Engineer: The target is oxidized purine nucleoside triphosphate hydrolase.

Target sequence: MSLTKLFTLVFLRKEDQILLGLKKRGFGMNKWNGFGGKVEPHETIIEAAVRELSEESRMTVKPSDLINIAHLEFTFHEEPVMMDVRVFVTKTFEGTPKETEEMAPKWFNIKDLPFSKMWPDDEIWFPYMLEGKKFVGKFHYKGFDTILHHTIEEQESMEAFYANRK

Starting minibinder sequence: MEEELRELKRMLAEFLRRVDELEEKRRRGEKLSDSELIRLSMFYDDILDEIERLARKDPSVSELYPALIEGGDKIFNN

Co-folded model of the target and the binder:
């Protein structure tokens, strides 16, 4: 029996830039990523996305401005765990990014992304996100560094994907 | 609540025990497996999230951060 953990991941965009944070502690330390975390009991996925973004970067977004653009599933060889990651993007936000105990935010030009210091799957799916596509990605890892296999399937809408899910 | 805080402290104590166990394994010259590191990393993040959740209700819970961070540094910063 596998254990599914539900996460949010938020990316802020402006012009040709995307906001990433350098993870300072814990899982994914020393890697650049979007902002997010585990969905807590009694909060919605969107509420978790807004909360985690604020806690990790001090940036504020309205729930209605977050666009769900991807569903990612991560599995790990010989581990009964699946990570269900809901990816959101927005160009509408308030505040100035500030370093926190968990993340050090930085704006990156989308043509000069630090893929060598990001999770290996990011290089595979970021092009879809940056082109405004909606998609489902499934990645099977051995350890933290090796993708054994993956799939990416474009979607007309994420809402339809979740409505048809069994 | 006091029950949630007791469970959090139990989780933290178990995490730190696992850190000590894996450090001893390293000291014996054994490599840590991918599975061991993945499980420990996820455990760390579960505790971190729980500290943050409870600290919103009772800021004194943040006093547990140093122990968690110090334990993580022993495994993840090498």
């Amino acid at each position: 029996m596998s254990l599914t953990k539900l996460f949010t991941l938020v990316f802020l965009r402006k012009e040709d830039q995307i906001l990433l944070g350098l993870k300072k502690r814990g899982f994914g330390m020393n890697k650049w990523n979007g902002f997010g975390g585990k969905v807590e009991p009694h909060e919605t996925i969107i509420e978790a996305a807004v909360r985690e973004l604020s806690e990790e970067s001090r940036m504020t977004v309205k729930p209605s401005d977050l666009i769900n653009i991807a569903h990612l599933e991560f599995t790990f060889h010989e581990e009964p765990v699946m990570m269900d990651v809901r990816v959101f993007v927005t160009k509408t936000f308030e505040g100035t990014p500030k370093e926190t105990e968990e993340m050090a935010p930085k704006w990156f030009n989308i043509k000069d992304l630090p893929f060598s210091k990001m999770w290996p799957d990011d290089e595979i799916w970021f092009p879809y996100m940056l082109e405004g596509k909606k998609f489902v990605g499934k990645f099977h890892y051995k350890g933290f560094d090796t993708i054994l296999h993956h799939t990416i399937e474009e979607q007309e809408s994420m809402e339809a994907f979740y409505a048809n899910r069994k | 609540m006091e029950e949630e805080l007791r469970e959090l402290k139990r989780m933290l104590a178990e995490f730190l025990r696992r850190v000590d166990e894996l450090e001893e394994k390293r000291r014996r010259g054994e490599k840590l497996s991918d599975s061991e590191l993945i499980r420990l990393s996820m455990f760390y993040d579960d505790i971190l999230d729980e500290i943050e959740r409870l600290a919103r209700k009772d800021p004194s819970v943040s006093e547990l951060y140093p122990a968690l961070i110090e334990g993580g540094d022993k495994i993840f910063n090498n």

All structures and binding outcomes here are computed predictions, not measurements.

In the first round, does the binder replacement D46Q reduce affinity for the target?

Analyst: Yes, it reduces predicted affinity, so the starting design remains the reference, our best so far. Binder D46, on helix 2, forms salt bridges with target K5 and K38. With glutamine there, the binder cannot be placed reliably. The likely cause is the loss of a negative charge suited to those lysines.

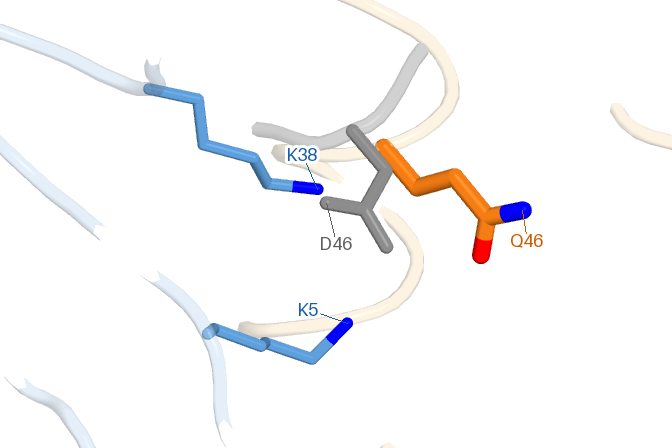
D46Q beside target K5 and K38, with the old side chain gray, the new one orange and target residues blue. The close-ups each come from a single predicted structure, whose polar contacts are dashed; only those that persist from model to model count as bonds in the text.

Engineer: Predict the effect of S35N on complex formation.

Analyst: Complex formation is predicted to be strongly favoured, and this variant becomes the reference. On helix 2, binder S35 hydrogen-bonds to target E79. Asparagine keeps that bond, rests against E79 and adds a hydrogen bond to the backbone of target H77, probably thanks to its longer reach. Elsewhere, binder D34 and L37 gain contact with target F144, and binder I38 with target F27, although D34 loses its salt bridge to target K142.

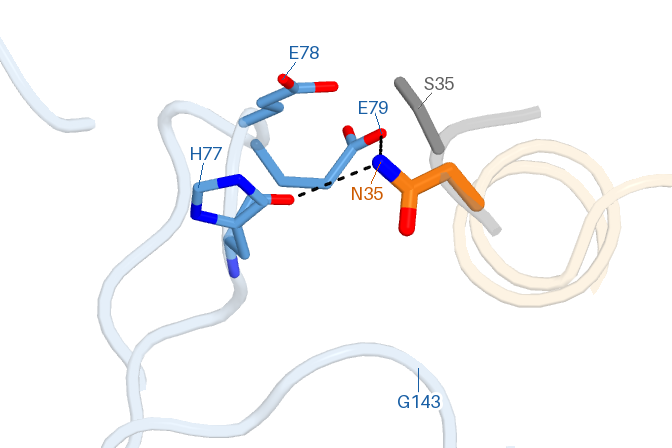
S35N with target H77, E78, E79 and G143.

Engineer: Is the E52K+Y65K variant a stronger binder than the reference?

Analyst: Yes, it is predicted to be stronger, and both replacements carry forward. Binder E52, on helix 2, sits near the like charge of target E55, whereas lysine forms salt bridges with target E52, E55 and E102. On helix 3, Y65K trades a hydrogen bond to target E102 for a salt bridge to target E101. Positive charge seems to suit this acidic patch, but this round cannot separate the two contributions.

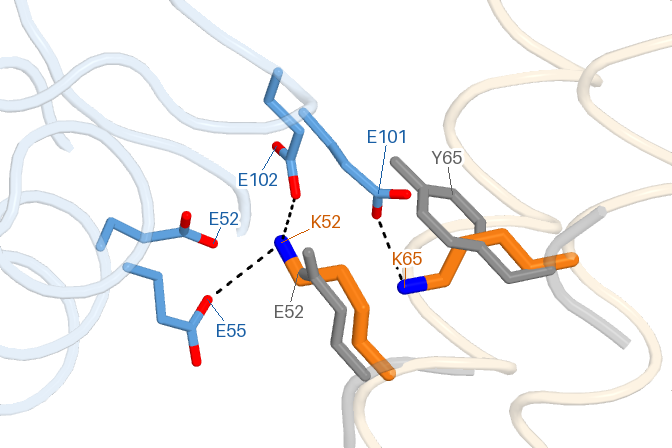
E52K+Y65K with target E52, E55, E101 and E102.

Engineer: Would I38R help or hurt the interaction?

Analyst: It is predicted to hurt, so isoleucine stays. Binder I38, on helix 2, nestles against target F27, F76, G143 and F144. Arginine still meets the phenylalanines and adds a salt bridge to target E79, but leaves G143. Binder D34 also loses its hydrogen bond to the target F144 backbone, and binder M42 its contact with target F76. A long, charged side chain probably fits poorly among these rings.

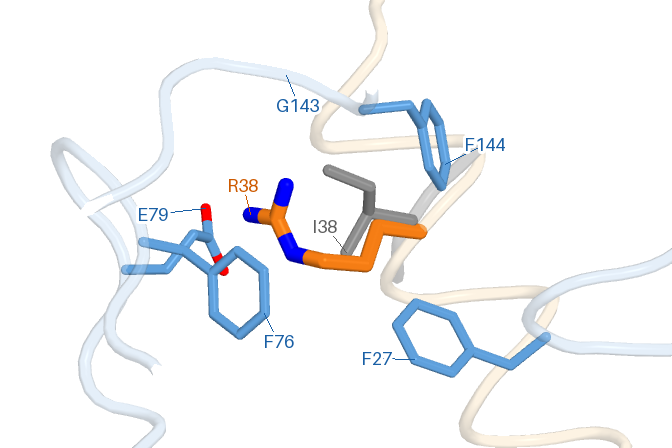
I38R with target F27, F76, E79, G143 and F144.

Engineer: Would you expect I69Y to destabilise the complex?

Analyst: No, predicted stability stays about the same, and the reference keeps I69. This helix 3 residue lies against target R25. Tyrosine does too, and it hydrogen-bonds to target E101, while binder Y44 gains a hydrogen bond to R25. The added bonds bring no clear benefit, perhaps because they only replace bonds to water.

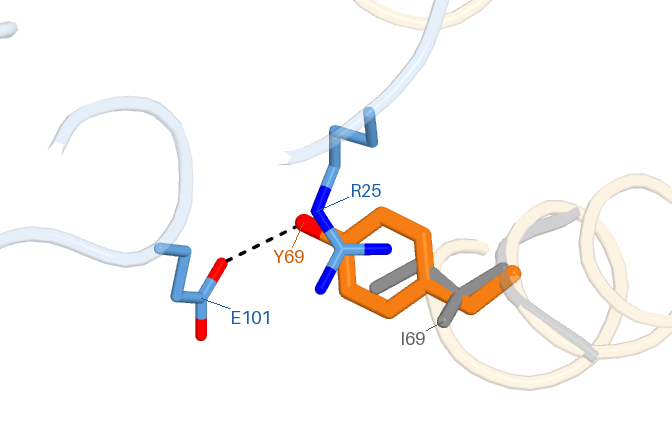
I69Y with target R25 and E101.

Engineer: Does K65N make this a better or a worse binder?

Analyst: Neither; it is predicted to stay comparable, and K65 is retained. The binder's helix 3 lysine pairs with target E101, while the shorter, neutral asparagine finds no lasting partner. That salt bridge appears dispensable, which suggests, without proving, that E52K matters more in the earlier pair.

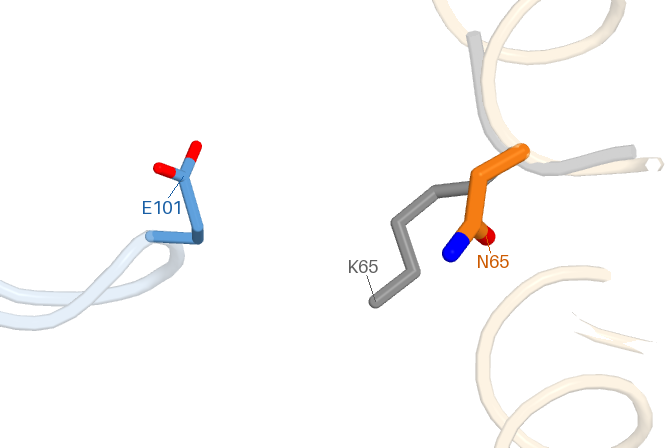
K65N with target E101.

Engineer: Does I69Q reduce the binder's affinity?

Analyst: No, it leaves predicted affinity about as it is, and the reference is unchanged. Glutamine leans on target R25 just as isoleucine does. Since tyrosine manages this too, the contact seems to accept quite different shapes and polarities.

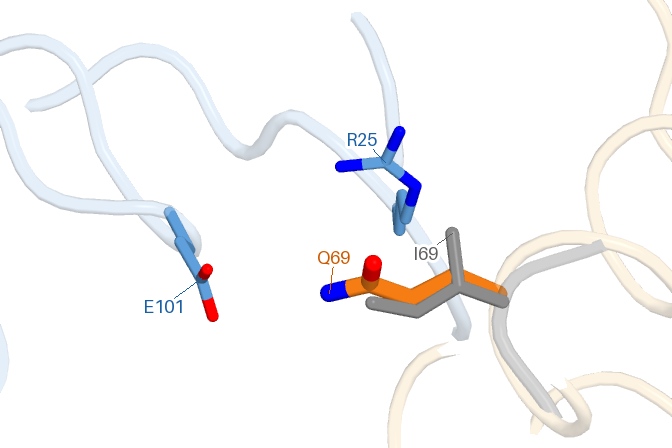
I69Q with target R25 and E101.

Engineer: What do you predict for complex formation with D34L?

Analyst: It is predicted to be disfavoured, so aspartate stays. Binder D34, on helix 2, touches target G143 and F144 and hydrogen-bonds to the F144 backbone, despite the like charge of target D145 nearby. Leucine keeps the packing and removes that repulsion, but the hydrogen bond goes, and binder I38 loses contact with target F27. The polar bond may help seat this end of the helix.

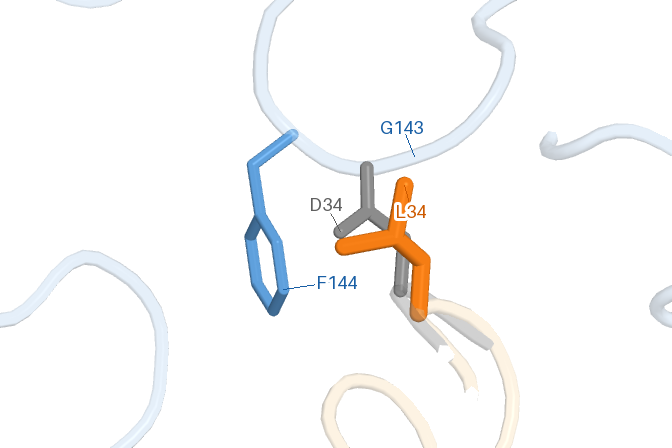
D34L with target G143 and F144.

Engineer: Does I38Q+R56Y bind more strongly than the reference?

Analyst: No, it is predicted to be weaker, and neither replacement is kept. The binder shifts: Q38 still meets target F27 and F144, but leaves F76 and G143 for G28 and W119, hydrogen-bonding to the target backbone at G28 and M29. Further along helix 2, binder R56 has salt bridges to target E40 and E55, whereas tyrosine only grazes target H42. Binder D34 and N35 find new partners, with D34 leaving target G143 and F144. Either replacement, or both, could be responsible.

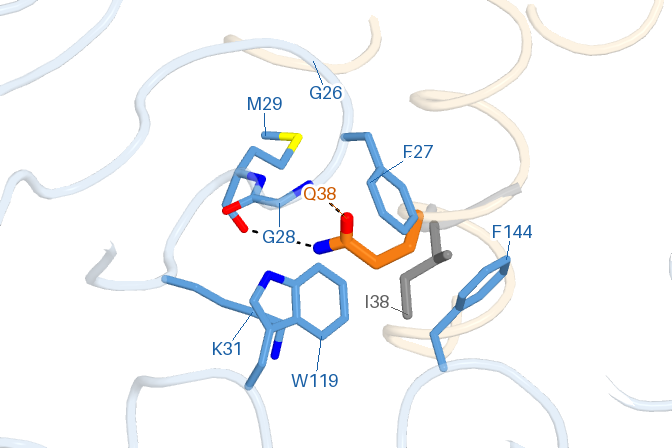
I38Q, with the old binder laid onto the new pose, beside target F27, G28, M29, W119 and F144.

Engineer: Would Y44Q help or hurt?

Analyst: Neither, really, in the prediction, so Y44 remains. This binder tyrosine on helix 2 rests on target R25 and G26. Glutamine only brushes G26, and binder D45 stops packing against target F27. The ring's contacts apparently contribute little.

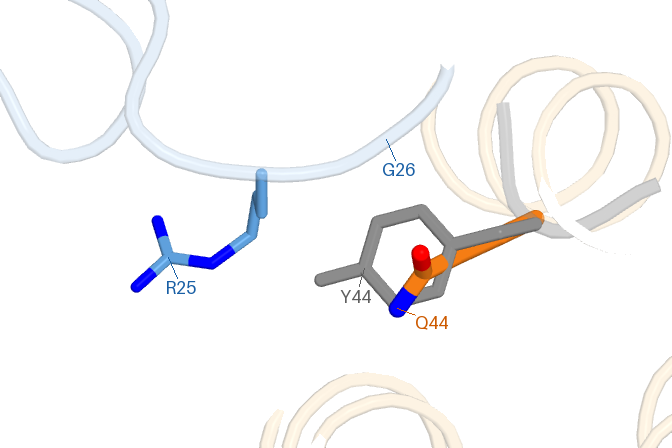
Y44Q with target R25 and G26.

Engineer: Would you expect S41G to make the complex less stable?

Analyst: No, stability is expected to stay much the same, and the reference keeps serine. Binder S41, on helix 2, sits against target F27, while glycine makes a backbone-to-backbone hydrogen bond with that residue. Such a bond needs no side chain, which may explain the tolerance.

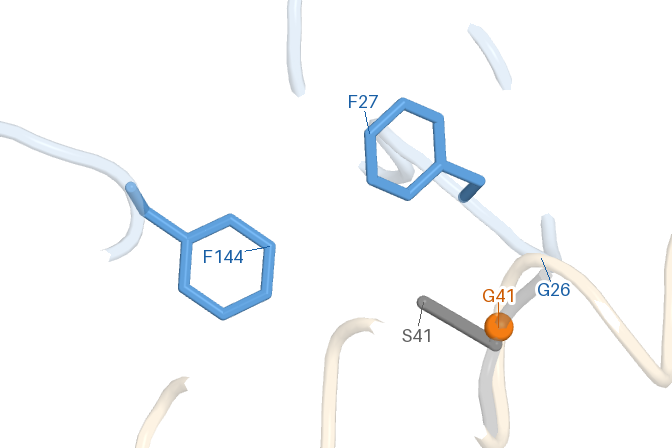
S41G with target G26, F27 and F144.

Engineer: Assess whether I38M gives a better or a worse binder.

Analyst: Neither; modelled binding is comparable, and I38 stays. Methionine reaches the same target residues, F27, F76, G143 and F144, and unlike arginine it preserves the hydrophobic character. Binder D34 loses its hydrogen bond to the target F144 backbone here too, so losing that bond alone may not explain the D34L or I38R outcomes.

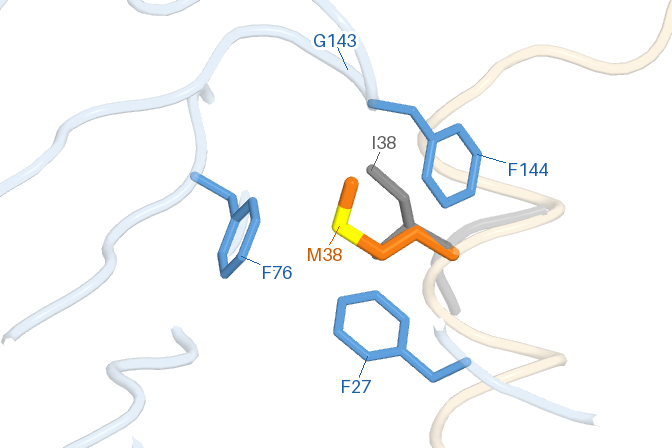
I38M with target F27, F76, G143 and F144.

Engineer: Does G72N reduce affinity for the target?

Analyst: No, it raises predicted affinity, and this variant becomes the reference. Binder G72, on helix 3, has no persistent contact with the target. Asparagine only skims target R25, and binder D45 loses its packing against target F27. These contacts do not explain the gain.

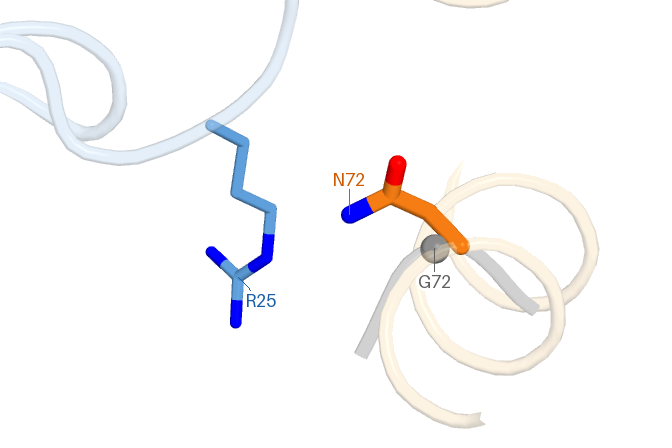
G72N with target R25.

Engineer: Predict how N72S affects complex formation.

Analyst: It is predicted to leave complex formation essentially unaffected, so N72 is retained. Serine gives up the faint touch on target R25 at no evident cost. Any benefit here may come from replacing a flexible glycine within a helix, though that is only an inference.

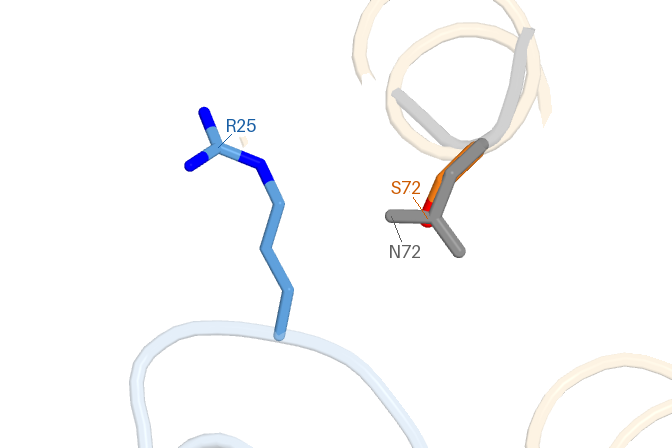
N72S with target R25.

Engineer: Is the D49N variant a stronger binder than the reference?

Analyst: No, it is predicted to be about equivalent, and D49 stays. This binder aspartate on helix 2 lies near the like charge of target E52. Asparagine removes the charge but makes only glancing contact with target K38, E40 and E52. The repulsion may be mild, and no firm interaction takes its place.

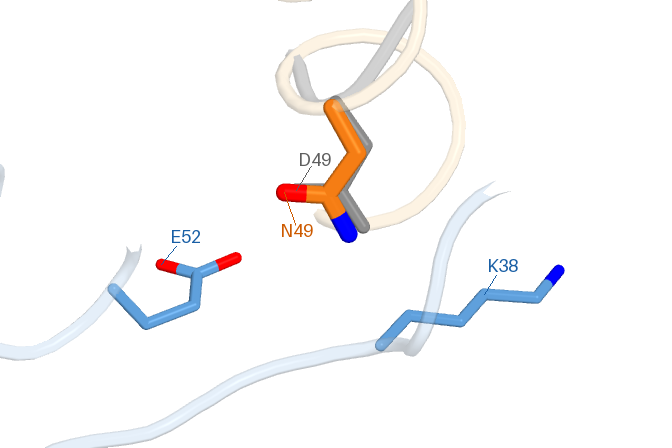
D49N with target K38 and E52.

Engineer: Would S41G+M42R help or hurt the interaction?

Analyst: The pair is predicted to hurt, and the reference stands. On helix 2, binder G41 keeps the backbone hydrogen bond to target F27 but loses serine's packing against target G26 and F27. Binder R42 meets target F27, F76 and V81, as methionine does. Binder D45 loses its hold on target G26 and the F27 backbone, while binder N72 gains contacts with target R25 and G26. A charge in that hydrophobic patch is the likelier cause, since S41G alone is tolerated, though in an earlier reference.

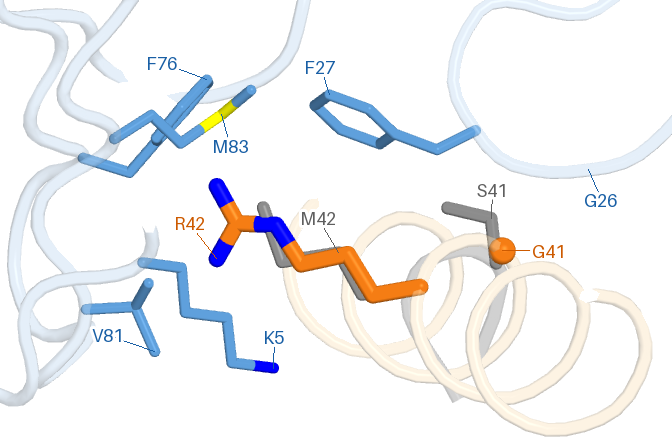
S41G+M42R with target K5, G26, F27, F76, V81 and M83.

Engineer: Which design comes out best overall?

Analyst: The one carrying S35N+E52K+Y65K+G72N, which is predicted to bind far better than the start and has a confidently modelled interface.

Its sequence is: MEEELRELKRMLAEFLRRVDELEEKRRRGEKLSDNELIRLSMFYDDILDEIKRLARKDPSVSELKPALIEGNDKIFNN

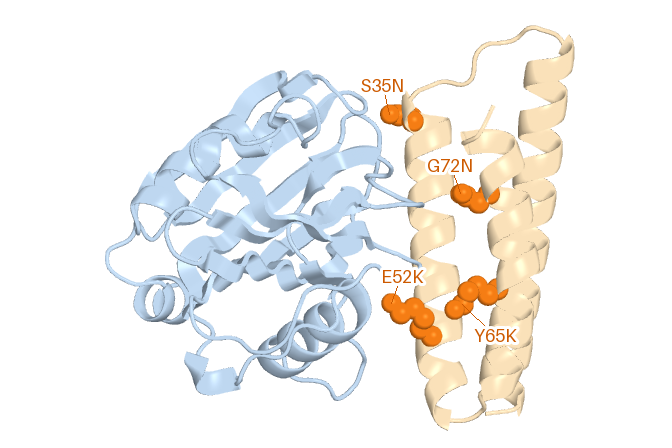
The whole final complex, with the target pale blue, the binder pale orange and side chains that differ from the start as orange spheres.

Engineer: What does this target want from a binder?

Analyst: The predictions favour an interface carried mainly by helix 2, with hydrophobic side chains at binder positions 38 and 42 facing the patch formed by target F27, F76, V81 and F144. Isoleucine or methionine serves at 38, and methionine at 42. Beside them, the predictions favour short polar side chains that reach the target backbone: binder D34 at target F144 and, above all, binder N35 at target H77, where it also bonds to target E79.

Further along, they favour complementary charge. Binder D46 faces target K5 and K38, binder K52 faces target E55 and E102, and binder R56 faces target E40 and E55, although the evidence for 52 and 56 comes from paired replacements. On helix 3, asparagine at 72 is preferred to glycine, and serine does about as well as asparagine. Binder positions 41, 44, 49, 65 and 69 tolerate the single replacements tried, so an extra or missing contact there need not change predicted binding.

The changes to avoid, on these predictions, are glutamine in place of the charge at 46, leucine at 34 and arginine in the hydrophobic patch, at 38 and probably at 42.